# Antibody Fv mutations against a DUF503 domain-containing protein

The binder, an antibody Fv, covers a strand, a neighbouring helix and nearby loops of a DUF503 domain-containing protein from Chloroflexota. All structures and binding effects here are computed predictions, not experimental findings.

Target: MIVRVSKITLILPSRSLKEKRGILKSVIDRISNRFRVSIAEVEGNDMPDIGVLGLAVVSTKSRHAESVLNKSIMFLENSRPDVEVSSIQSETVSGF

Starting design: VH: EVQLQESGAELVRPGTSVKMSCKAAGYTFTQYLMGWVKQRPGHGLEWIGDIRPQLGKVNYNEKFKGKATLTADTSSSTAYMQLSSLTSEDSALYYCARTGNKDFPGIDYWGQGTLVTVSA VL: DIVMTQSPASLSASVGETVTITCRASENIRSYLTWYQQKQGKSPQLLVYNANKLAEGVPSRFSGSGSGTQFSLKINSLQPEDFGSYYCQHRFNKKTTFGTGTKLEIK

Computed backbone of the complex, before any changes:
Amino acid sequence: MIVRVSKITLILPSRSLKEKRGILKSVIDRISNRFRVSIAEVEGNDMPDIGVLGLAVVSTKSRHAESVLNKSIMFLENSRPDVEVSSIQSETVSGF
Amino acid sequence: EVQLQESGAELVRPGTSVKMSCKAAGYTFTQYLMGWVKQRPGHGLEWIGDIRPQLGKVNYNEKFKGKATLTADTSSSTAYMQLSSLTSEDSALYYCARTGNKDFPGIDYWGQGTLVTVSA
Amino acid sequence: DIVMTQSPASLSASVGETVTITCRASENIRSYLTWYQQKQGKSPQLLVYNANKLAEGVPSRFSGSGSGTQFSLKINSLQPEDFGSYYCQHRFNKKTTFGTGTKLEIK
């Protein structure tokens, strides 16, 4: 069993924390409805223009897990041109 | 230490193509965007575009679409830029530039520059 | 597209003087303004980010200020190593724009 995880930092067009929560909820819902990934906001902050999402995929194959995560991130960038993915930190956990 | 090592100077003829490289070290190559910047005397700094190495996705300045082609090789931690149909206007110093810092939307490290001279 | 205009375009000053360089954005960019320093014959280097935050290793004689459309870079007590060119920069919607540049020369 392997788990591939990604933490992505987003630059958002939102000007308030309420607006940010709405954008992140929409992103989370759209990705989770289209891909078999676990996705959530994993770091809170008081900056309305910065969001941090975590994604995870369980698989027997590292390349499959990586492909699903890459497709999820690509889908985000293509479906929300007003949202920028600034950094992507990824790791594969194995040995279970 | 973060290092961006660019390929050497190029002397090329008009109408040809050139491909330059930027080898990254000291950080996780796939975590950041790699950008490219043109500098000519009297023209300041111009952003050409950037690539997401993890995905191969490129964002071009519209001015450079059809002129520049950005690629990346994650196995060698190397970004590439090819310039096509070279003219004297393409003679410049070209920098690679790491972009996509989580703290601010800007460039935090620059390569040393690749000088391209287009001459008959 | 956003236009970033710096002034002055060039400036002569003596060691020990205090100078101010400005950057004007054609639209409100909040605090998302970056300053770069380029010494003669060198690549640019990060100086200030988010309008007023000094990059690591930058001396405290540098300071950035401003928000919205008007930004300033102030250099107190100029040193010989401070001469060169200065560029502001903004990134939004996956596009990067540089200012027109300011050349700081020794008098």
């Amino acid at each position: 069993m392997i788990v591939r995880v990604s933490k992505i930092t987003l630059i958002l067009p939102s000007r308030s924390l309420k607006e940010k929560r709405g954008i992140l909820k929409s992103v989370i819902d759209r990705i989770s409805n289209r891909f078999r990934v676990s996705i959530a906001e994993v770091e809170g902050n008081d900056m309305p223009d910065i969001g941090v999402l975590g994604l995870a995929v369980v698989s027997t194959k590292s390349r499959h897990a990586e492909s699903v995560l890459n497709k999820s991130i690509m889908f985000l960038e293509n479906s929300r041109p007003d949202v920028e993915v600034s950094s992507i930190q990824s790791e594969t956990v194995s040995g279970f | 230490e973060v290092q961006l090592q660019e390929s050497g100077a190029e002397l090329v003829r008009p109408g040809t193509s050139v491909k330059m490289s930027c080898k990254a070290a000291g950080y996780t190559f796939t975590q950041y965007l790699m950008g490219w910047v043109k500098q000519r005397p009297g023209h300041g700094l111009e952003w050409i575009g950037d690539i997401r190495p993890q995905l191969g996705k490129v964002n071009y300045n519209e001015k450079f679409k059809g002129k520049a082609t950005l690629t990346a090789d994650t196995s060698s931690s190397t970004a590439y830029m090819q310039l096509s149909s070279l003219t004297s206007e393409d003679s410049a110093l070209y920098y690679c530039a790491r972009t996509g810092n989580k703290d601010f939307p800007g460039i935090d490290y620059w390569g040393q520059g690749t000088l391209v001279t287009v001459s008959a | 597209d956003i236009v970033m205009t710096q002034s002055p375009a060039s400036l002569s000053a003596s060691v020990g003087e205090t100078v101010t360089i400005t950057c004007r954005a054609s639209e409100n960019i909040r605090s998302y303004l970056t300053w770069y320093q380029q010494k003669q014959g060198k690549s640019p280097q990060l100086l200030v980010y988010n309008a007023n935050k000094l990059a690591e290793g930058v001396p405290s004689r540098f300071s950035g200020s401003g928000s919205g459309t008007q930004f300033s870079l102030k250099i107190n007590s100029l040193q010989p190593e401070d001469f060169g060119s200065y560029y502001c920069q903004h990134r939004f919607n996956k596009k990067t724009t540089f200012g027109t540049g300011t050349k700081l020369e020794i008098k």

Numbering is sequential along each chain. Binder residues are marked VH or VL, and unmarked residues belong to the target.

## Round 1: VH R52→D and VL R91→K

VH R52→D with VL R91→K is predicted to be strongly affinity-reducing. Originally, VH R52 in CDR-H2 hydrogen-bonds to the backbone of V85 and S86, and VL R91 in CDR-L3 forms a salt bridge with E84. The variant has no reliable pose, and neither mutation can be singled out.

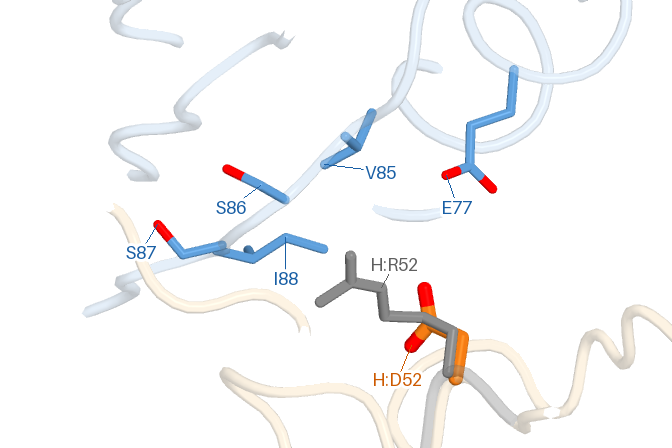
VH R52→D overlaid on the earlier pose near V85 and S86, with the old side chain gray, the new one orange and target residues blue. In every panel, a dashed line is a polar contact in that particular model; the text counts only contacts that most of the models share.

## Round 2: VH R52→N and VH K57→W

The VH R52→N, VH K57→W variant is predicted to bind far less tightly than the starting design. The asparagine loses the backbone hydrogen bonds. The tryptophan, also in CDR-H2, keeps contact with E77 but loses M74 and removes a charge suited to that glutamate. VH D50 also approaches E84, a possible repulsion.

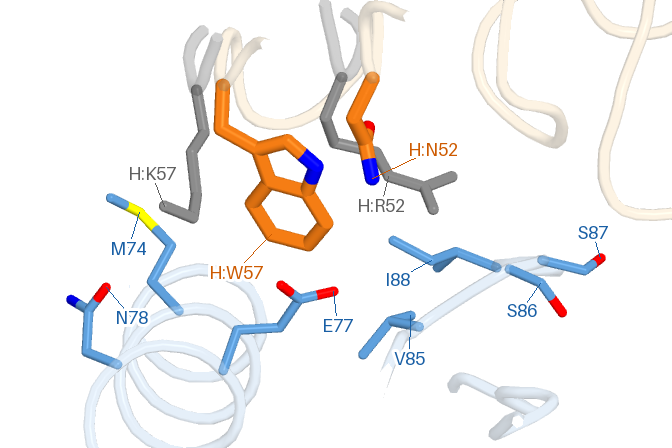
VH R52→N and VH K57→W near M74, E77 and V85.

## Round 3: VH L55→Q

VH L55→Q is classed as strongly destabilizing for modelled binding. The CDR-H2 leucine rests against N70 and M74 on the helix, whereas glutamine yields no dependable pose. This patch probably needs a nonpolar partner.

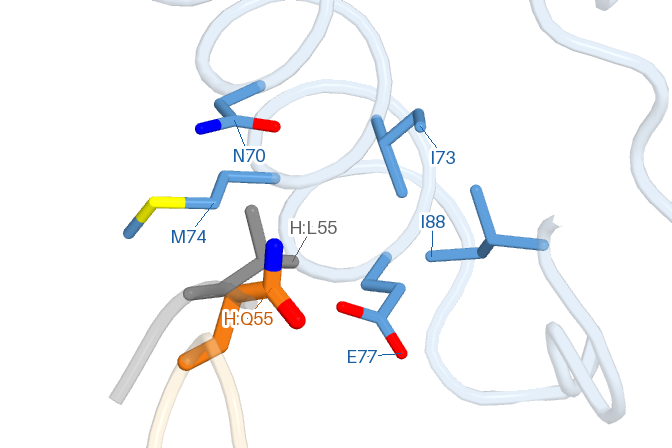
VH L55→Q near N70, I73 and M74.

## Round 4: VH R52→S

VH R52→S is expected to strengthen binding and is carried forward. Serine gives up the backbone hydrogen bonds and only grazes I88, but VH Q31 and VH Y32 gain contacts with S87. A small residue may let the loops settle differently. Losing the arginine therefore does not by itself explain rounds 1 and 2.

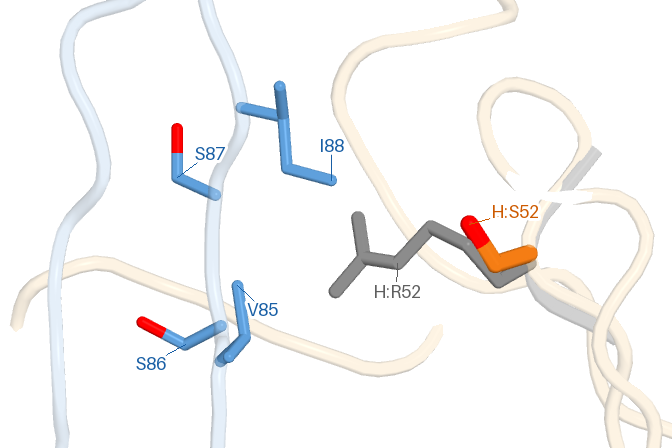
VH R52→S beside V85, S86 and I88.

## Round 5: VH Q31→I and VL Y32→R

With VH Q31→I and VL Y32→R, predicted affinity rises, and both are kept. The CDR-H1 isoleucine loses a hydrogen bond to S87, retains the backbone bond to I88 and packs against both I88 and Q89. In CDR-L1, arginine replaces a hydrogen bond to D49 with a salt bridge and contacts I50. Either could account for the gain.

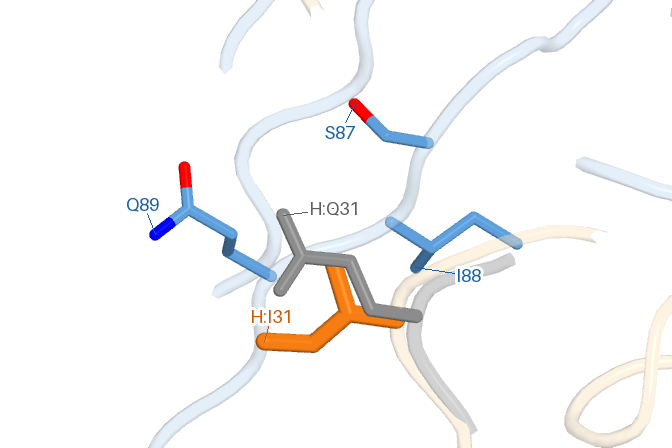
VH Q31→I beside S87, I88 and Q89.

## Round 6: VH I31→K and VL R32→G

With VH I31→K and VL R32→G present, modelled binding appears greatly diminished. Lysine preserves the isoleucine's contacts, while glycine loses both D49 and I50. The missing salt bridge is a plausible cause, although it is not tested alone.

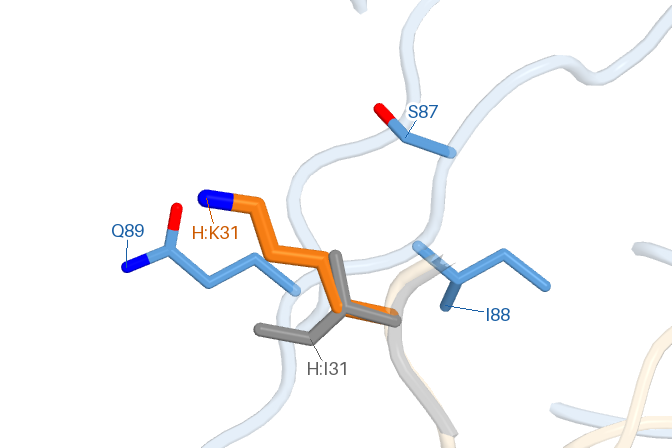
VH I31→K beside I88 and Q89.

## Round 7: VL F92→Y

VL F92→Y is predicted to be roughly affinity-neutral and is not adopted. The CDR-L3 phenylalanine lies against P13, which tyrosine only brushes. That contact seems to contribute little.

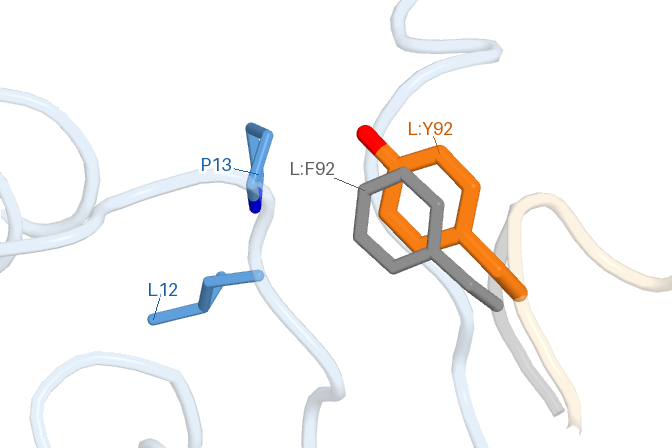
VL F92→Y near L12 and P13.

## Round 8: VH K102→F and VH D103→T

The VH K102→F, VH D103→T variant is expected to bind much less tightly than the best design so far. These CDR-H3 residues make only marginal contact, the lysine with T9 and both with I50, yet no credible pose emerges once they are replaced. The contacts do not explain the loss.

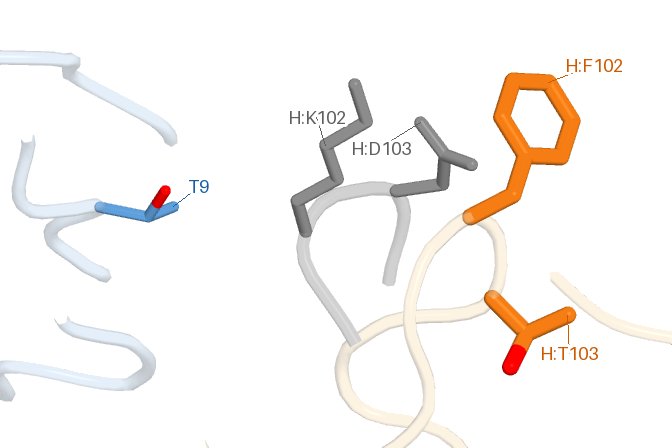
VH K102→F and VH D103→T overlaid on the earlier pose near T9.

## Round 9: VH I31→Y and VH K102→R

VH I31→Y with VH K102→R is destabilizing for predicted binding. Tyrosine keeps the existing contacts and adds a hydrogen bond to the S90 backbone. Arginine gains bonds to E43 and Q89 but approaches the like-charged K7. Repulsion or added bulk may outweigh the new bonds.

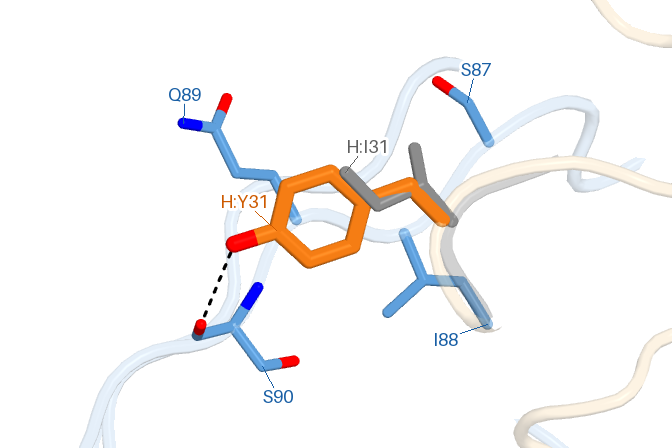
VH I31→Y beside I88, Q89 and S90.

## Round 10: VH F104→Y and VL F92→K

VH F104→Y with VL F92→K is expected to strengthen binding, and both are retained. VH position 104, in CDR-H3, has no stable target contact before or after, and the lysine gives up P13. Elsewhere, VH K57 gains a salt bridge with E77, so the benefit may be indirect.

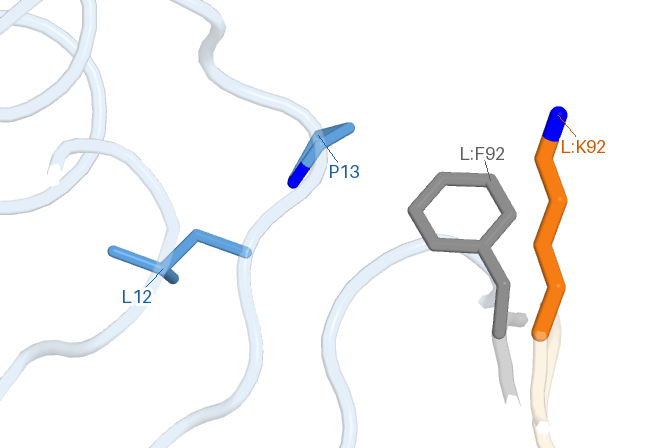
VL F92→K near L12 and P13.

## Round 11: VH L33→F

As a result of VH L33→F, predicted affinity falls. The CDR-H1 leucine skims E84, V85 and S86, while phenylalanine skims E77 and V85. VH Q54 loses a hydrogen bond to E66, suggesting that the larger ring shifts the fit.

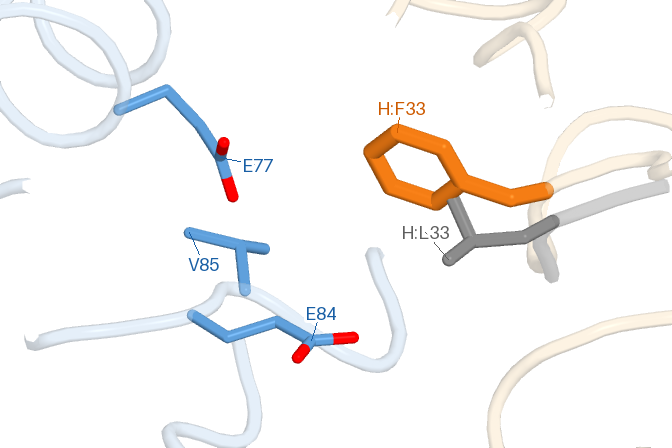
VH L33→F near E77, E84 and V85.

## Round 12: VH I31→P

In the presence of VH I31→P, computed binding appears sharply diminished. Proline keeps the backbone bond to I88 and the packing on I88 and Q89. However, VH Y32 loses S87 and VH Q54 loses E66, perhaps because the rigid ring distorts CDR-H1.

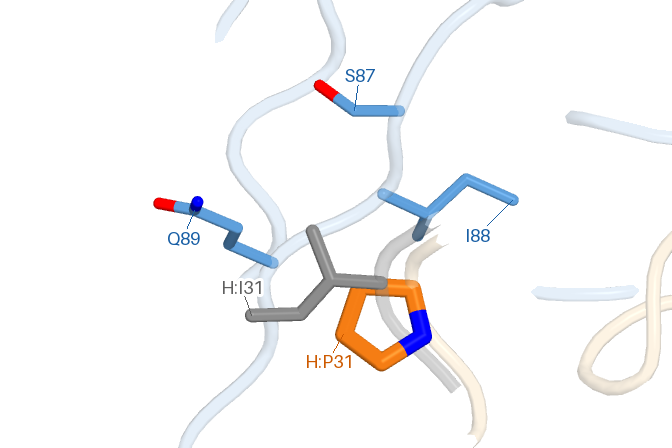
VH I31→P beside S87, I88 and Q89.

## Round 13: VH L55→S and VL R32→Q

VH L55→S with VL R32→Q is predicted to reduce affinity severely. The pair removes a leucine that now packs against N70, I73 and I88, along with the charge facing D49. No trustworthy pose results. This agrees with rounds 3 and 6 without separating the two mutations.

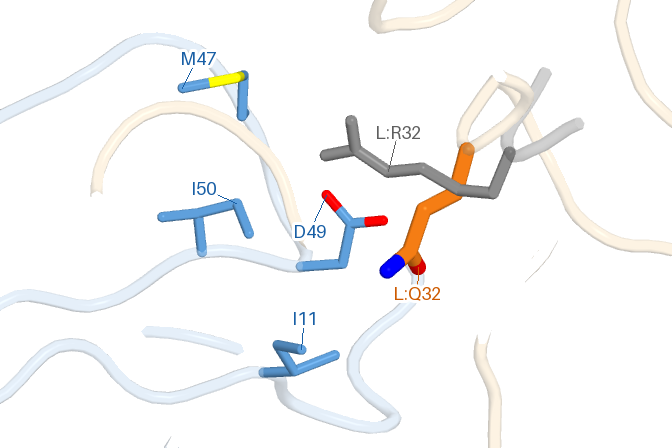
VL R32→Q near D49 and I50.

## Round 14: VH L55→M and VH D103→E

The VH L55→M, VH D103→E variant binds less tightly in the model than the best design so far. Methionine keeps I73 and I88 but trades N70 for M74. Glutamate grazes I50, where aspartate has no lasting contact. Leucine's branched shape may fit better, though either mutation could be responsible.

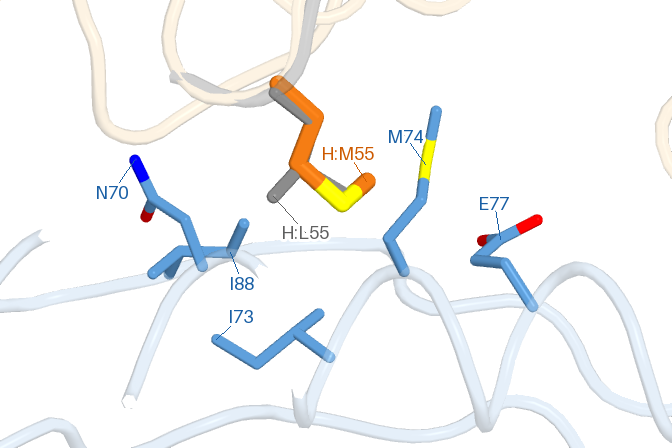
VH L55→M near N70, I73, M74 and I88.

## Round 15: VH I31→V

VH I31→V is expected to leave binding essentially unchanged, and isoleucine stays. Valine keeps the backbone bond to I88 and contact with Q89 but no longer packs against I88. The shorter branched side chain apparently suffices.

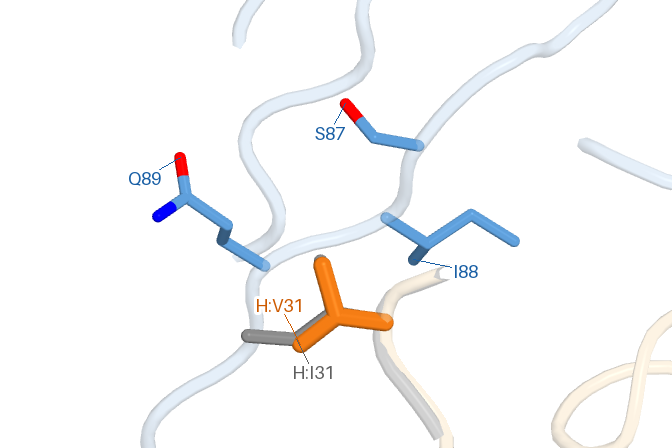
VH I31→V beside I88 and Q89.

## Final design and target preferences

The best design overall comes from round 10 and carries VH Q31→I, VH R52→S, VH F104→Y, VL Y32→R and VL F92→K. It has a confidently modelled interface and is predicted to bind far better than the starting design.

Final design: VH: EVQLQESGAELVRPGTSVKMSCKAAGYTFTIYLMGWVKQRPGHGLEWIGDISPQLGKVNYNEKFKGKATLTADTSSSTAYMQLSSLTSEDSALYYCARTGNKDYPGIDYWGQGTLVTVSA VL: DIVMTQSPASLSASVGETVTITCRASENIRSRLTWYQQKQGKSPQLLVYNANKLAEGVPSRFSGSGSGTQFSLKINSLQPEDFGSYYCQHRKNKKTTFGTGTKLEIK

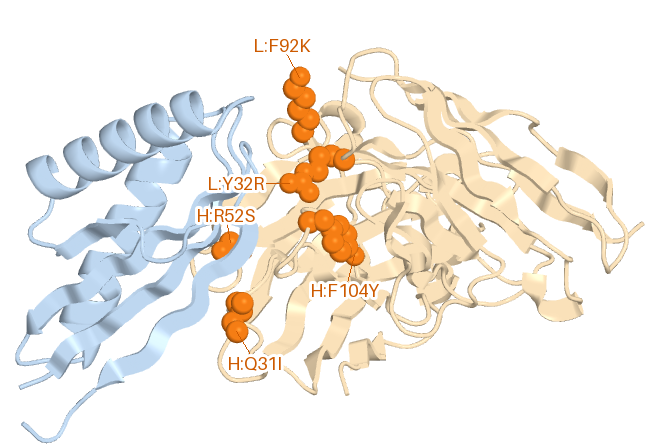
The final complex, with the target pale blue, the binder pale orange and side chains that differ from the start as orange spheres.

The predictions favor a nonpolar centre flanked by charge pairs. At the centre, isoleucine or valine at VH 31 bonds to I88 through its backbone, while VH L55 covers N70, I73 and I88. Small serine is preferred to arginine at VH 52, and VH Q54 supplies hydrogen bonds to E66 and N70. Around these, positive side chains meet the target's acidic residues: VL R32 pairs with D49, VL R91 with E84, and VH K57 and VL K94 with E77.

The predictions disfavor proline at VH 31, phenylalanine at VH 33 and polar replacements at VH 55. Evidence from paired mutations also argues against removing the charges at VL 32, VH 57, VH 102 and VH 103.